A lone histidine, set between an arginine and a leucine on one strand, marks this site on small ribosomal subunit protein bS6 from the Patescibacteria group. Around it, basic side chains mingle with hydrophobic ones. The binder is a nanobody, numbered sequentially along its chain. All structures and binding effects here are computed, not measured.

Target: MRKYRLILVLKSDIKKEEKQKLLDDVKKWAGKISEEKVEEIGEKKFAYTIKHEKKGDYVMIRFSSERVEGDLEKRILMQNSVLRHLLIRD

Starting nanobody: QVQLVESGGGLVQPGGRLRLSCAASGFTFSLFFMQWYRQSPGTERELVAAILPGVGITDYGDSVKGRFTISRDNAKTTVYLEMNSLKPEDTATYYCSASDSDRTYWGRGTQVTVSS

Computed backbone of the complex, before any changes:
């Protein structure tokens, strides 16, 4: 079992339901995970624009997995609502 | 060409302090996640610290939380790691890393040795 941190910087104007569906999808795309915790860091202004946005909604998902699915990051990159992501293995 | 150049490593006694620097060039520094990783012989690289783009939100590996501080200076395109209360277990090669969700770049590393 390895611990992971997935940091997401989301568009700040997405609807609550769209955000929840995205977070649920991301957990599913990660594969077989456990001990997941979602930390709402909140909306922050950027020093520069990212994909034409001047602010973003920061979320961290912590979870444990033996092996993260290999296409997780590709699926995240396809999401228009995700401005940036970083997957960290502890 | 992307370059990440670490400096500031060395030999220090237990309980000592060091400050690592990573000078970056060849990419839009302010838009990248900046990270420090470390690796000892025979082990996998492990996260030490990460600092997010934008407002400088930070996160740390459990073994260094409270002792190490990551920071960034966007004007100098440099990321720092302040290391306090150093222990022999912190002995490793420390690597600077930069990521923008698609790409990850690595520096060559700087050696930190904590020994009596």
């Amino acid at each position: 079992m390895r611990k992971y941190r997935l940091i997401l910087v989301l568009k700040s104007d997405i609807k609550k339901e769209e955000k929840q569906k995205l977070l649920d999808d991301v957990k599913k795309w990660a594969g077989k995970i456990s001990e997941e915790k979602v930390e709402e860091i909140g909306e922050k202004k950027f020093a520069y624009t990212i994909k034409h946005e001047k602010k973003g909604d920061y979320v961290m998902i912590r979870f444990s997995s033996e092996r993260v699915e290999g296409d997780l990051e590709k699926r995240i990159l396809m999401q228009n609502s995700v401005l940036r992501h970083l997957l960290i293995r502890d | 060409q992307v370059q990440l150049v670490e400096s500031g490593g060395g030999l220090v006694q237990p309980g000592g302090r060091l400050r690592l620097s990573c000078a970056a060039s060849g990419f839009t520094f302010s838009l990248f996640f900046m990270q420090w990783y470390r690796q000892s012989p025979g082990t996998e690289r492990e996260l030490v610290a990460a600092i997010l783009p934008g407002v400088g939100i930070t996160d740390y590996g459990d073994s260094v939380k409270g002792r190490f501080t990551i920071s960034r200076d966007n004007a100098k395109t440099t990321v720092y790691l302040e290391m306090n209360s150093l222990k022999p277990e912190d002995t490793a090669t420390y690597y600077c890393s930069a990521s923008d969700s698609d790409r990850t770049y690595w520096g060559r590393g700087t050696q930190v040795t904590v020994s009596s």

At the outset, the nanobody's CDR1 lies against the target's Tyr48 and the Arg84–Leu86 stretch, CDR2 reaches from Lys44 and Tyr58 to Arg5 and Arg62, and CDR3 meets Leu77 and His85. Each candidate is built on, and compared with, the best design so far, the incumbent.

## Candidate 1: Gln35Ile and Asp100Asn

With Gln35Ile and Asp100Asn, predicted binding is stronger than in the starting design. In CDR1, isoleucine rests on target Leu86 as glutamine did, plausibly a better hydrophobic match. In CDR3, Asp100 only grazed target Arg84, whereas Asn100 makes a backbone hydrogen bond to it. The binder's Leu47 and Asp62 also pick up target Arg5. Both mutations carry forward, with the credit undivided.

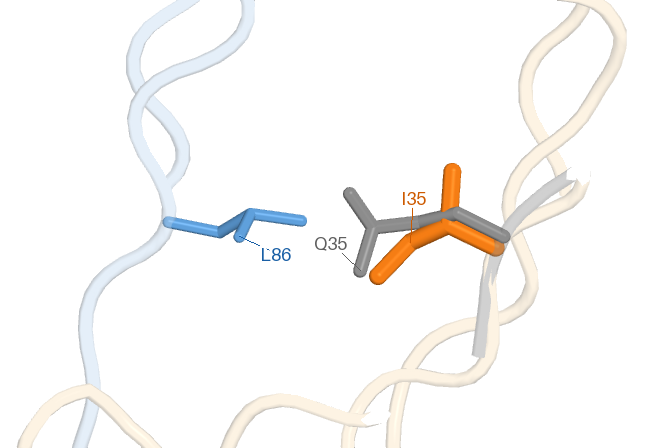
Gln35Ile is shown beside Leu86, with the old side chain gray, the new one orange and target residues blue. Dashes in these pictures mark polar contacts in a single prediction; some don't hold up in repeat predictions, and the text doesn't count them.

## Candidate 2: Ser101Pro

According to the prediction, Ser101Pro makes the binder worse at holding the target. Ser101, in CDR3, lies against target Arg84 and His85 and hydrogen-bonds to the His85 backbone. Proline has no polar side chain and constrains the loop, though the variant's placement is too uncertain to show which matters.

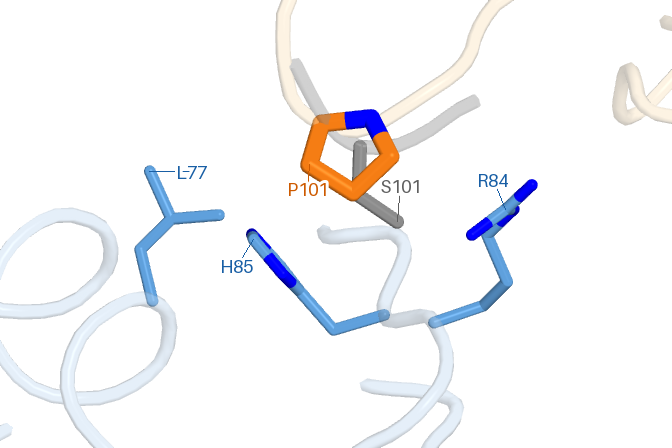
Ser101Pro is shown with target Leu77, Arg84 and His85.

## Candidate 3: Ile35Gly and Gly54Leu

Taken together, Ile35Gly and Gly54Leu appear to disfavor binding strongly in the model, and no reliable complex emerges. Glycine removes the side chain that met target Leu86. Leucine adds bulk in CDR2 where Gly54 skimmed target Lys45, Phe46, Ala47 and Tyr58. Either could be responsible.

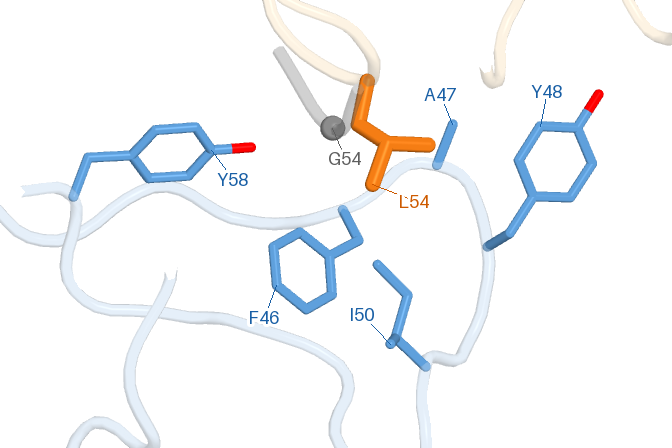
Gly54Leu is shown with target Phe46, Ala47, Tyr48, Ile50 and Tyr58.

## Candidate 4: Phe33Val and Ile57Tyr

Per the model, Phe33Val with Ile57Tyr probably impairs recognition severely, leaving the docking uncertain. Phe33, in CDR1, spans target Ile7, Arg84, His85 and Leu86, a reach valine is unlikely to match. Ile57, in CDR2, sits against target Lys44 and Tyr58, where a ring may be too large. The effects cannot be separated.

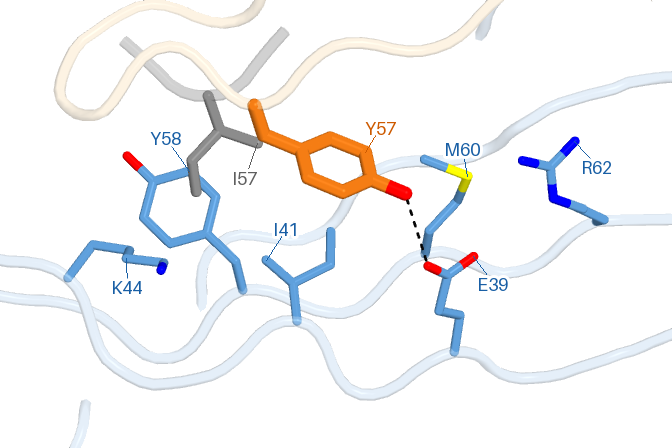
Ile57Tyr is shown with nearby target residues, including Ile41, Lys44 and Tyr58.

## Candidate 5: Phe33Tyr

As for Phe33Tyr, this binder is predicted to hold the target far more loosely, with no trustworthy placement. The only addition is a hydroxyl. I infer that the patch around target Ile7 and Leu86 suits phenylalanine closely, offering that hydroxyl either no room or no partner.

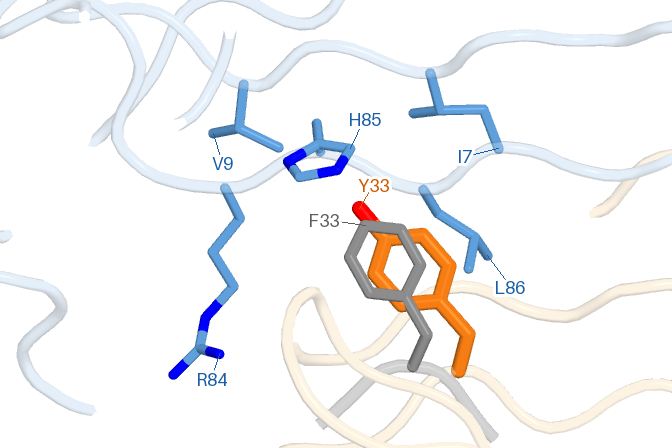
Phe33Tyr is shown with target Ile7, Val9, Arg84, His85 and Leu86.

## Candidate 6: Ser101Ala

In the Ser101Ala variant, predicted binding is far weaker than in the incumbent. Alanine is serine without its hydroxyl, so the hydrogen bond to the target's His85 backbone is the likely casualty, although the model cannot settle on a complex.

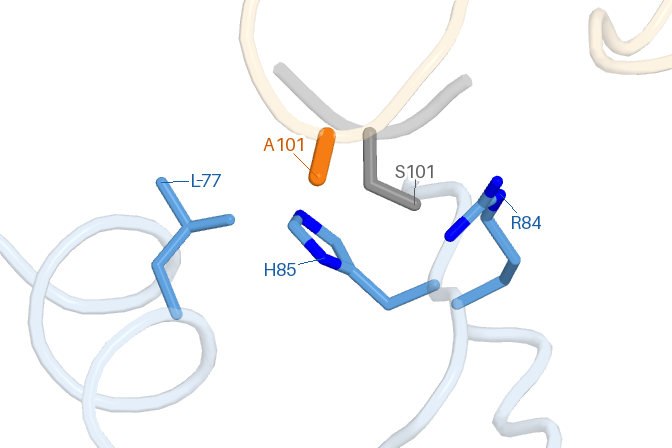
Ser101Ala is shown with target Leu77, Arg84 and His85.

## Candidate 7: Asp59Trp and Ser101Asn

The prediction is that Asp59Trp with Ser101Asn makes the binder much worse at holding the target, and its position becomes unclear. Asp59, in CDR2, touches target Met60 and forms salt bridges with Arg5 and Arg62, which bulky, neutral tryptophan cannot do. Asparagine might still hydrogen-bond to target His85, but this pairing cannot tell us.

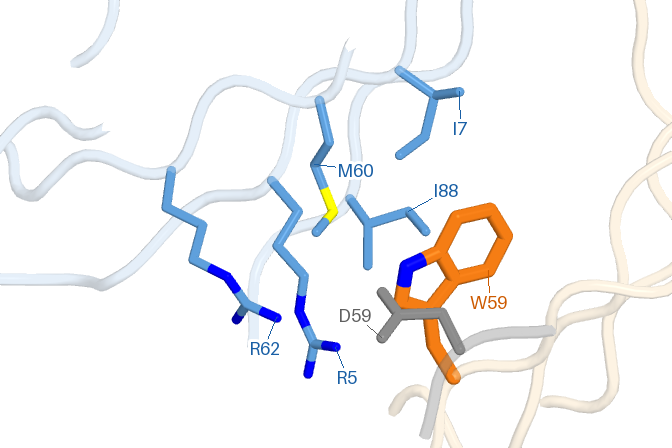
Asp59Trp is shown with nearby target residues, including Arg5, Met60 and Arg62.

## Candidate 8: Ala50Ser

Taken on its own, Ala50Ser appears to disfavor binding in the prediction. Either side chain at this CDR2 position only brushes target Ile88. Elsewhere, the binder's Leu47 gains target Asp90, while its Asp59 loses Met60 and its Asp62 loses the Arg5 salt bridge. A hydroxyl beside a hydrophobic residue may unsettle the fit, but the local contacts don't explain it.

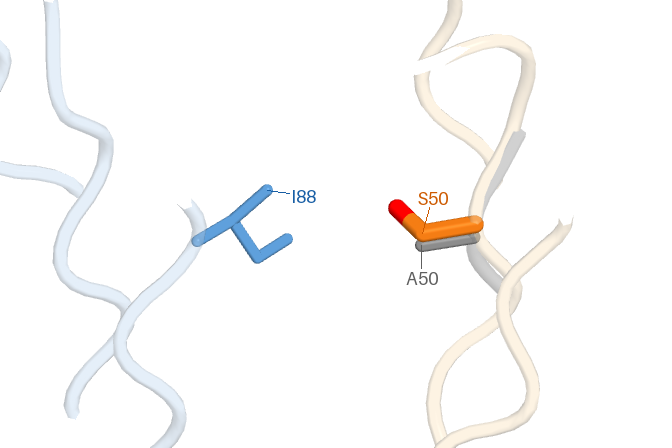
Ala50Ser is shown beside target Ile88.

## Candidate 9: Phe33Gln and Leu52Tyr

Per the model, Phe33Gln with Leu52Tyr probably damages recognition badly, and no dependable arrangement is found. Glutamine puts a polar amide where the ring covered target Ile7 and Leu86. Tyrosine enlarges a CDR2 leucine that nestled against target Ile7 and Tyr58. Both could disturb the same hydrophobic patch.

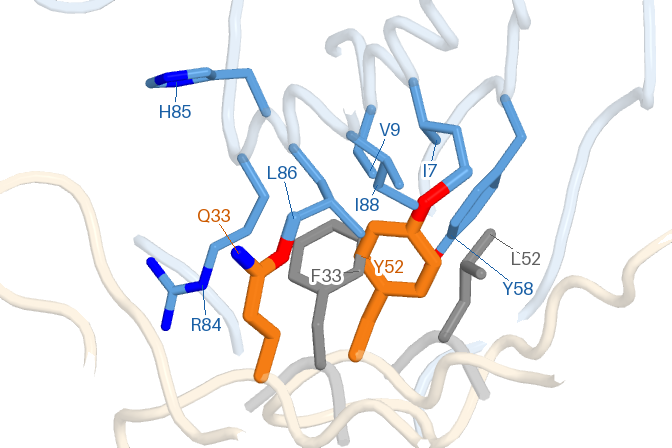
Phe33Gln and Leu52Tyr are shown with nearby target residues, including Ile7, Tyr58 and Leu86.

## Candidate 10: Ser101Val

With Ser101Val, the binder is expected to grip the target far more loosely, and its placement is again unresolved. Valine offers more hydrophobic surface, yet its side chain cannot hydrogen-bond to the target's His85 backbone. Extra bulk seems no substitute for a polar group.

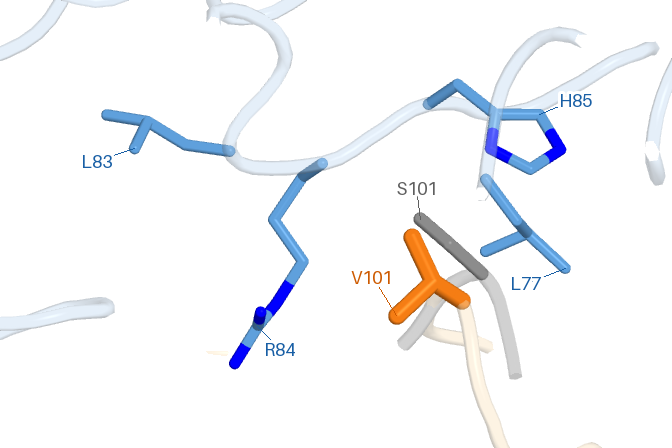
Ser101Val is shown with target Leu77, Leu83, Arg84 and His85.

## Candidate 11: Ser99Gly and Ser101Ala

In the variant carrying Ser99Gly and Ser101Ala, modelled binding is far weaker than in the incumbent, without a credible complex. Ser99, in CDR3, only skims target Leu86. Ser101Ala was already very costly alone, so we learn just that glycine does not rescue it.

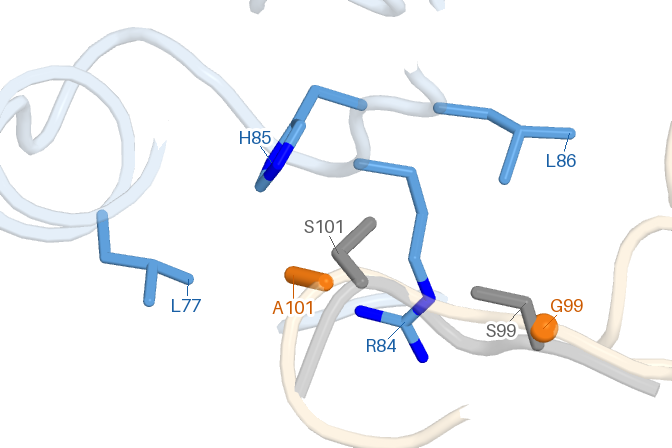
Ser99Gly and Ser101Ala are shown with target Leu77, Arg84, His85 and Leu86.

## Candidate 12: Asn100Asp

According to the prediction, Asn100Asp makes the binder better at holding the target. Restoring aspartate gives up the backbone hydrogen bond to target Arg84 for marginal contact, so the contacts don't explain the gain; negative charge near a basic surface may help. This becomes the incumbent. It differs from the start only by Gln35Ile, which therefore earns the credit for the earlier improvement.

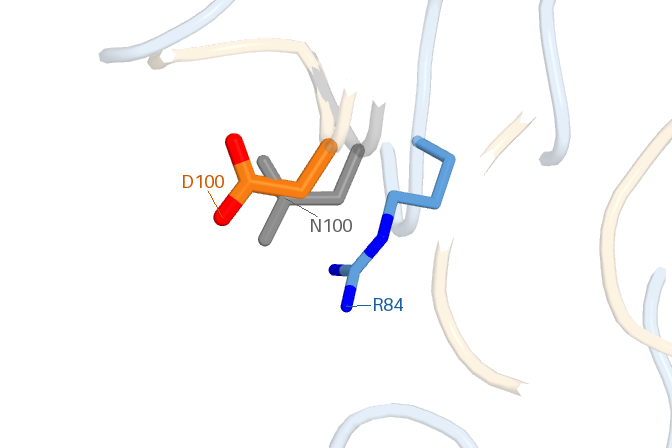
Asn100Asp is shown beside target Arg84.

## Candidate 13: Ser101Pro with Asp100 in place

On this background, Ser101Pro appears to disfavor predicted binding strongly. Proline touches target Leu77 and His85 but loses the Arg84 contact and the hydrogen bond to the His85 backbone. The binder's Ser30 gains a backbone hydrogen bond to target Tyr48, while its Leu31 leaves Ile50. Again, a nonpolar side chain seems unable to do serine's job.

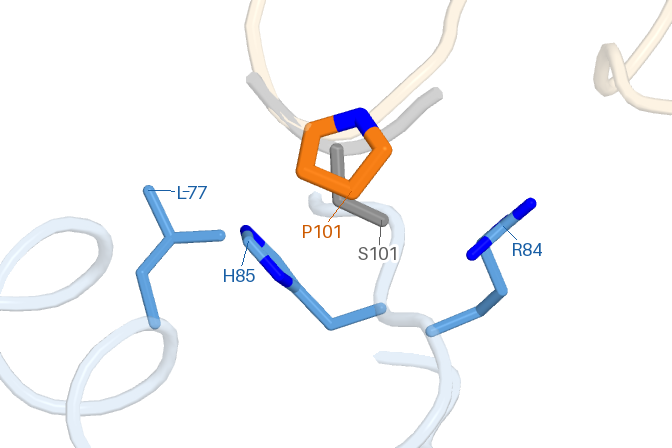
Ser101Pro is shown with target Leu77, Arg84 and His85.

## Candidate 14: Ser101Glu

Per the model, Ser101Glu probably enhances recognition greatly. Glutamate keeps serine's contacts, including the hydrogen bond to the target's His85 backbone, and adds contact with Leu77 and a salt bridge to Arg84. Length and charge together are the likely reason.

The interface shifts too. The binder's Leu47 gains target Asp90 and its Val55 gains Phe46, while its Leu31 leaves Ile50, its Ile35 leaves Leu86, and its Pro53 loses a backbone hydrogen bond to Tyr58. This is the new incumbent.

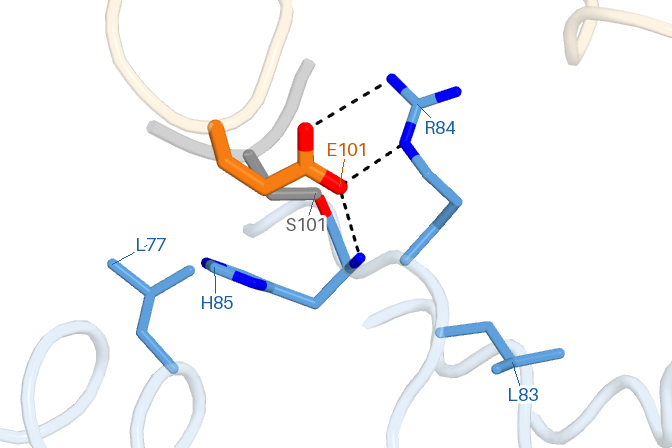
Ser101Glu is shown with target Leu77, Leu83, Arg84 and His85.

## Candidate 15: Leu31Gln

As for Leu31Gln, the binder is predicted to hold the target about as well as the incumbent. Both residues at this CDR1 position lie against target Tyr48 and make a backbone hydrogen bond to Arg84, and neither contact seems to require leucine. Leu31 stays.

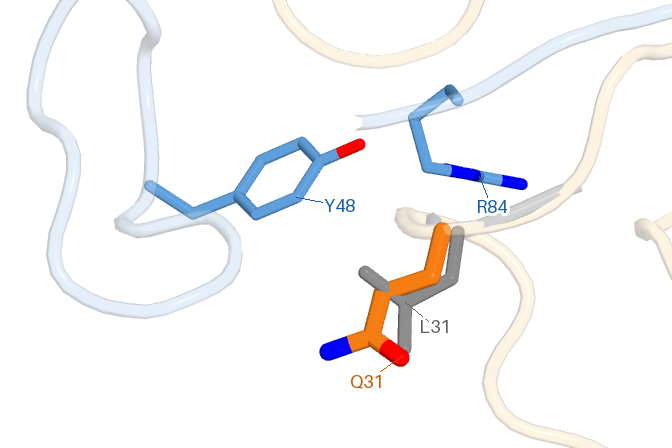
Leu31Gln is shown with target Tyr48 and Arg84.

## Candidate 16: Ser99Ala and Glu101Arg

With Ser99Ala and Glu101Arg, computed binding is far weaker than in the incumbent. Position 99 still only brushes target Leu86. Arginine keeps contact with target Leu77 and hydrogen-bonds to its backbone, but loses Arg84 and His85 and comes near the like-charged Lys51. Several peripheral contacts revert, and the binder's Leu31 loses its hydrogen bond to Arg84. I suspect the charge reversal, though it is not tested alone.

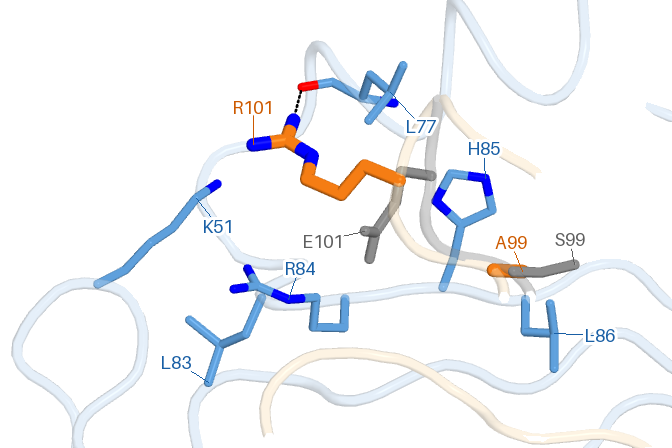
Ser99Ala and Glu101Arg are shown with nearby target residues, including Lys51, Leu77, Arg84 and Leu86.

## Candidate 17: Asp59Gly

According to the prediction, Asp59Gly makes the binder far worse at holding the target, with no convincing placement. Glycine can neither pair with target Arg5 and Arg62 nor reach Met60. Since no bulk is added, the lost carboxylate is the natural explanation, and it would fit the tryptophan variant too.

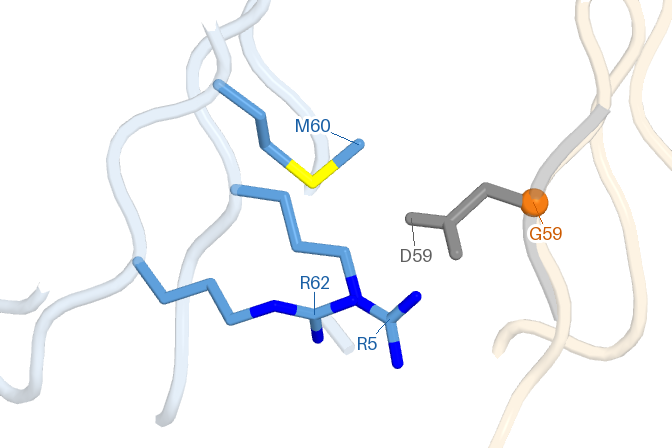
Asp59Gly, laid onto the earlier design's pose, is shown with target Arg5, Met60 and Arg62.

## What the target wants

The best design is candidate 14, carrying Gln35Ile and Ser101Glu. It is predicted to bind far better than the start, with a confidently modelled interface.

Final nanobody: QVQLVESGGGLVQPGGRLRLSCAASGFTFSLFFMIWYRQSPGTERELVAAILPGVGITDYGDSVKGRFTISRDNAKTTVYLEMNSLKPEDTATYYCSASDEDRTYWGRGTQVTVSS

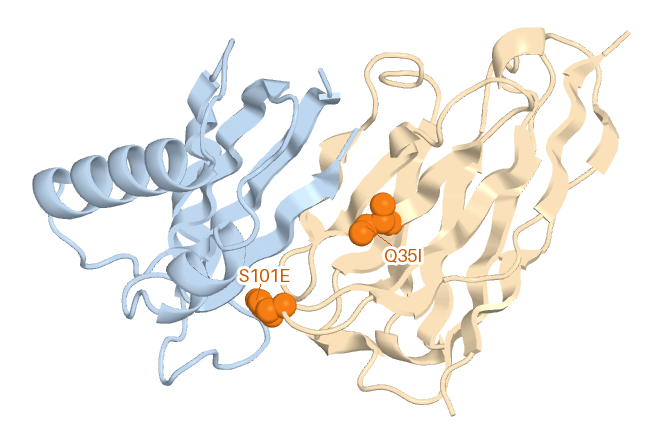
The final complex is shown with the target pale blue, the binder pale orange and the changed side chains as orange spheres.

The predictions favor acidic side chains aimed at the target's arginines: Glu101 at Arg84, where it also hydrogen-bonds to the His85 backbone, and Asp59 between Arg5 and Arg62. Aspartate is also preferred to asparagine at 100. The framework's Glu44 pairs with target Arg2, though that is untested.

Between the charges, they favor hydrophobic residues of the right size: phenylalanine at 33 over target His85 and Leu86, and isoleucine rather than glutamine at 35, even though its Leu86 contact does not persist. Leu52 and Ile57 lie against target Tyr58, but were changed only in pairs. Position 31 accepts leucine or glutamine.

They argue against nonpolar side chains at 101, stripping the acid from 59, and adding a hydroxyl at 33 or 50. Less certainly, because the mutations came with partners, they also disfavor positive charge at 101 and extra bulk at 52, 54 or 57.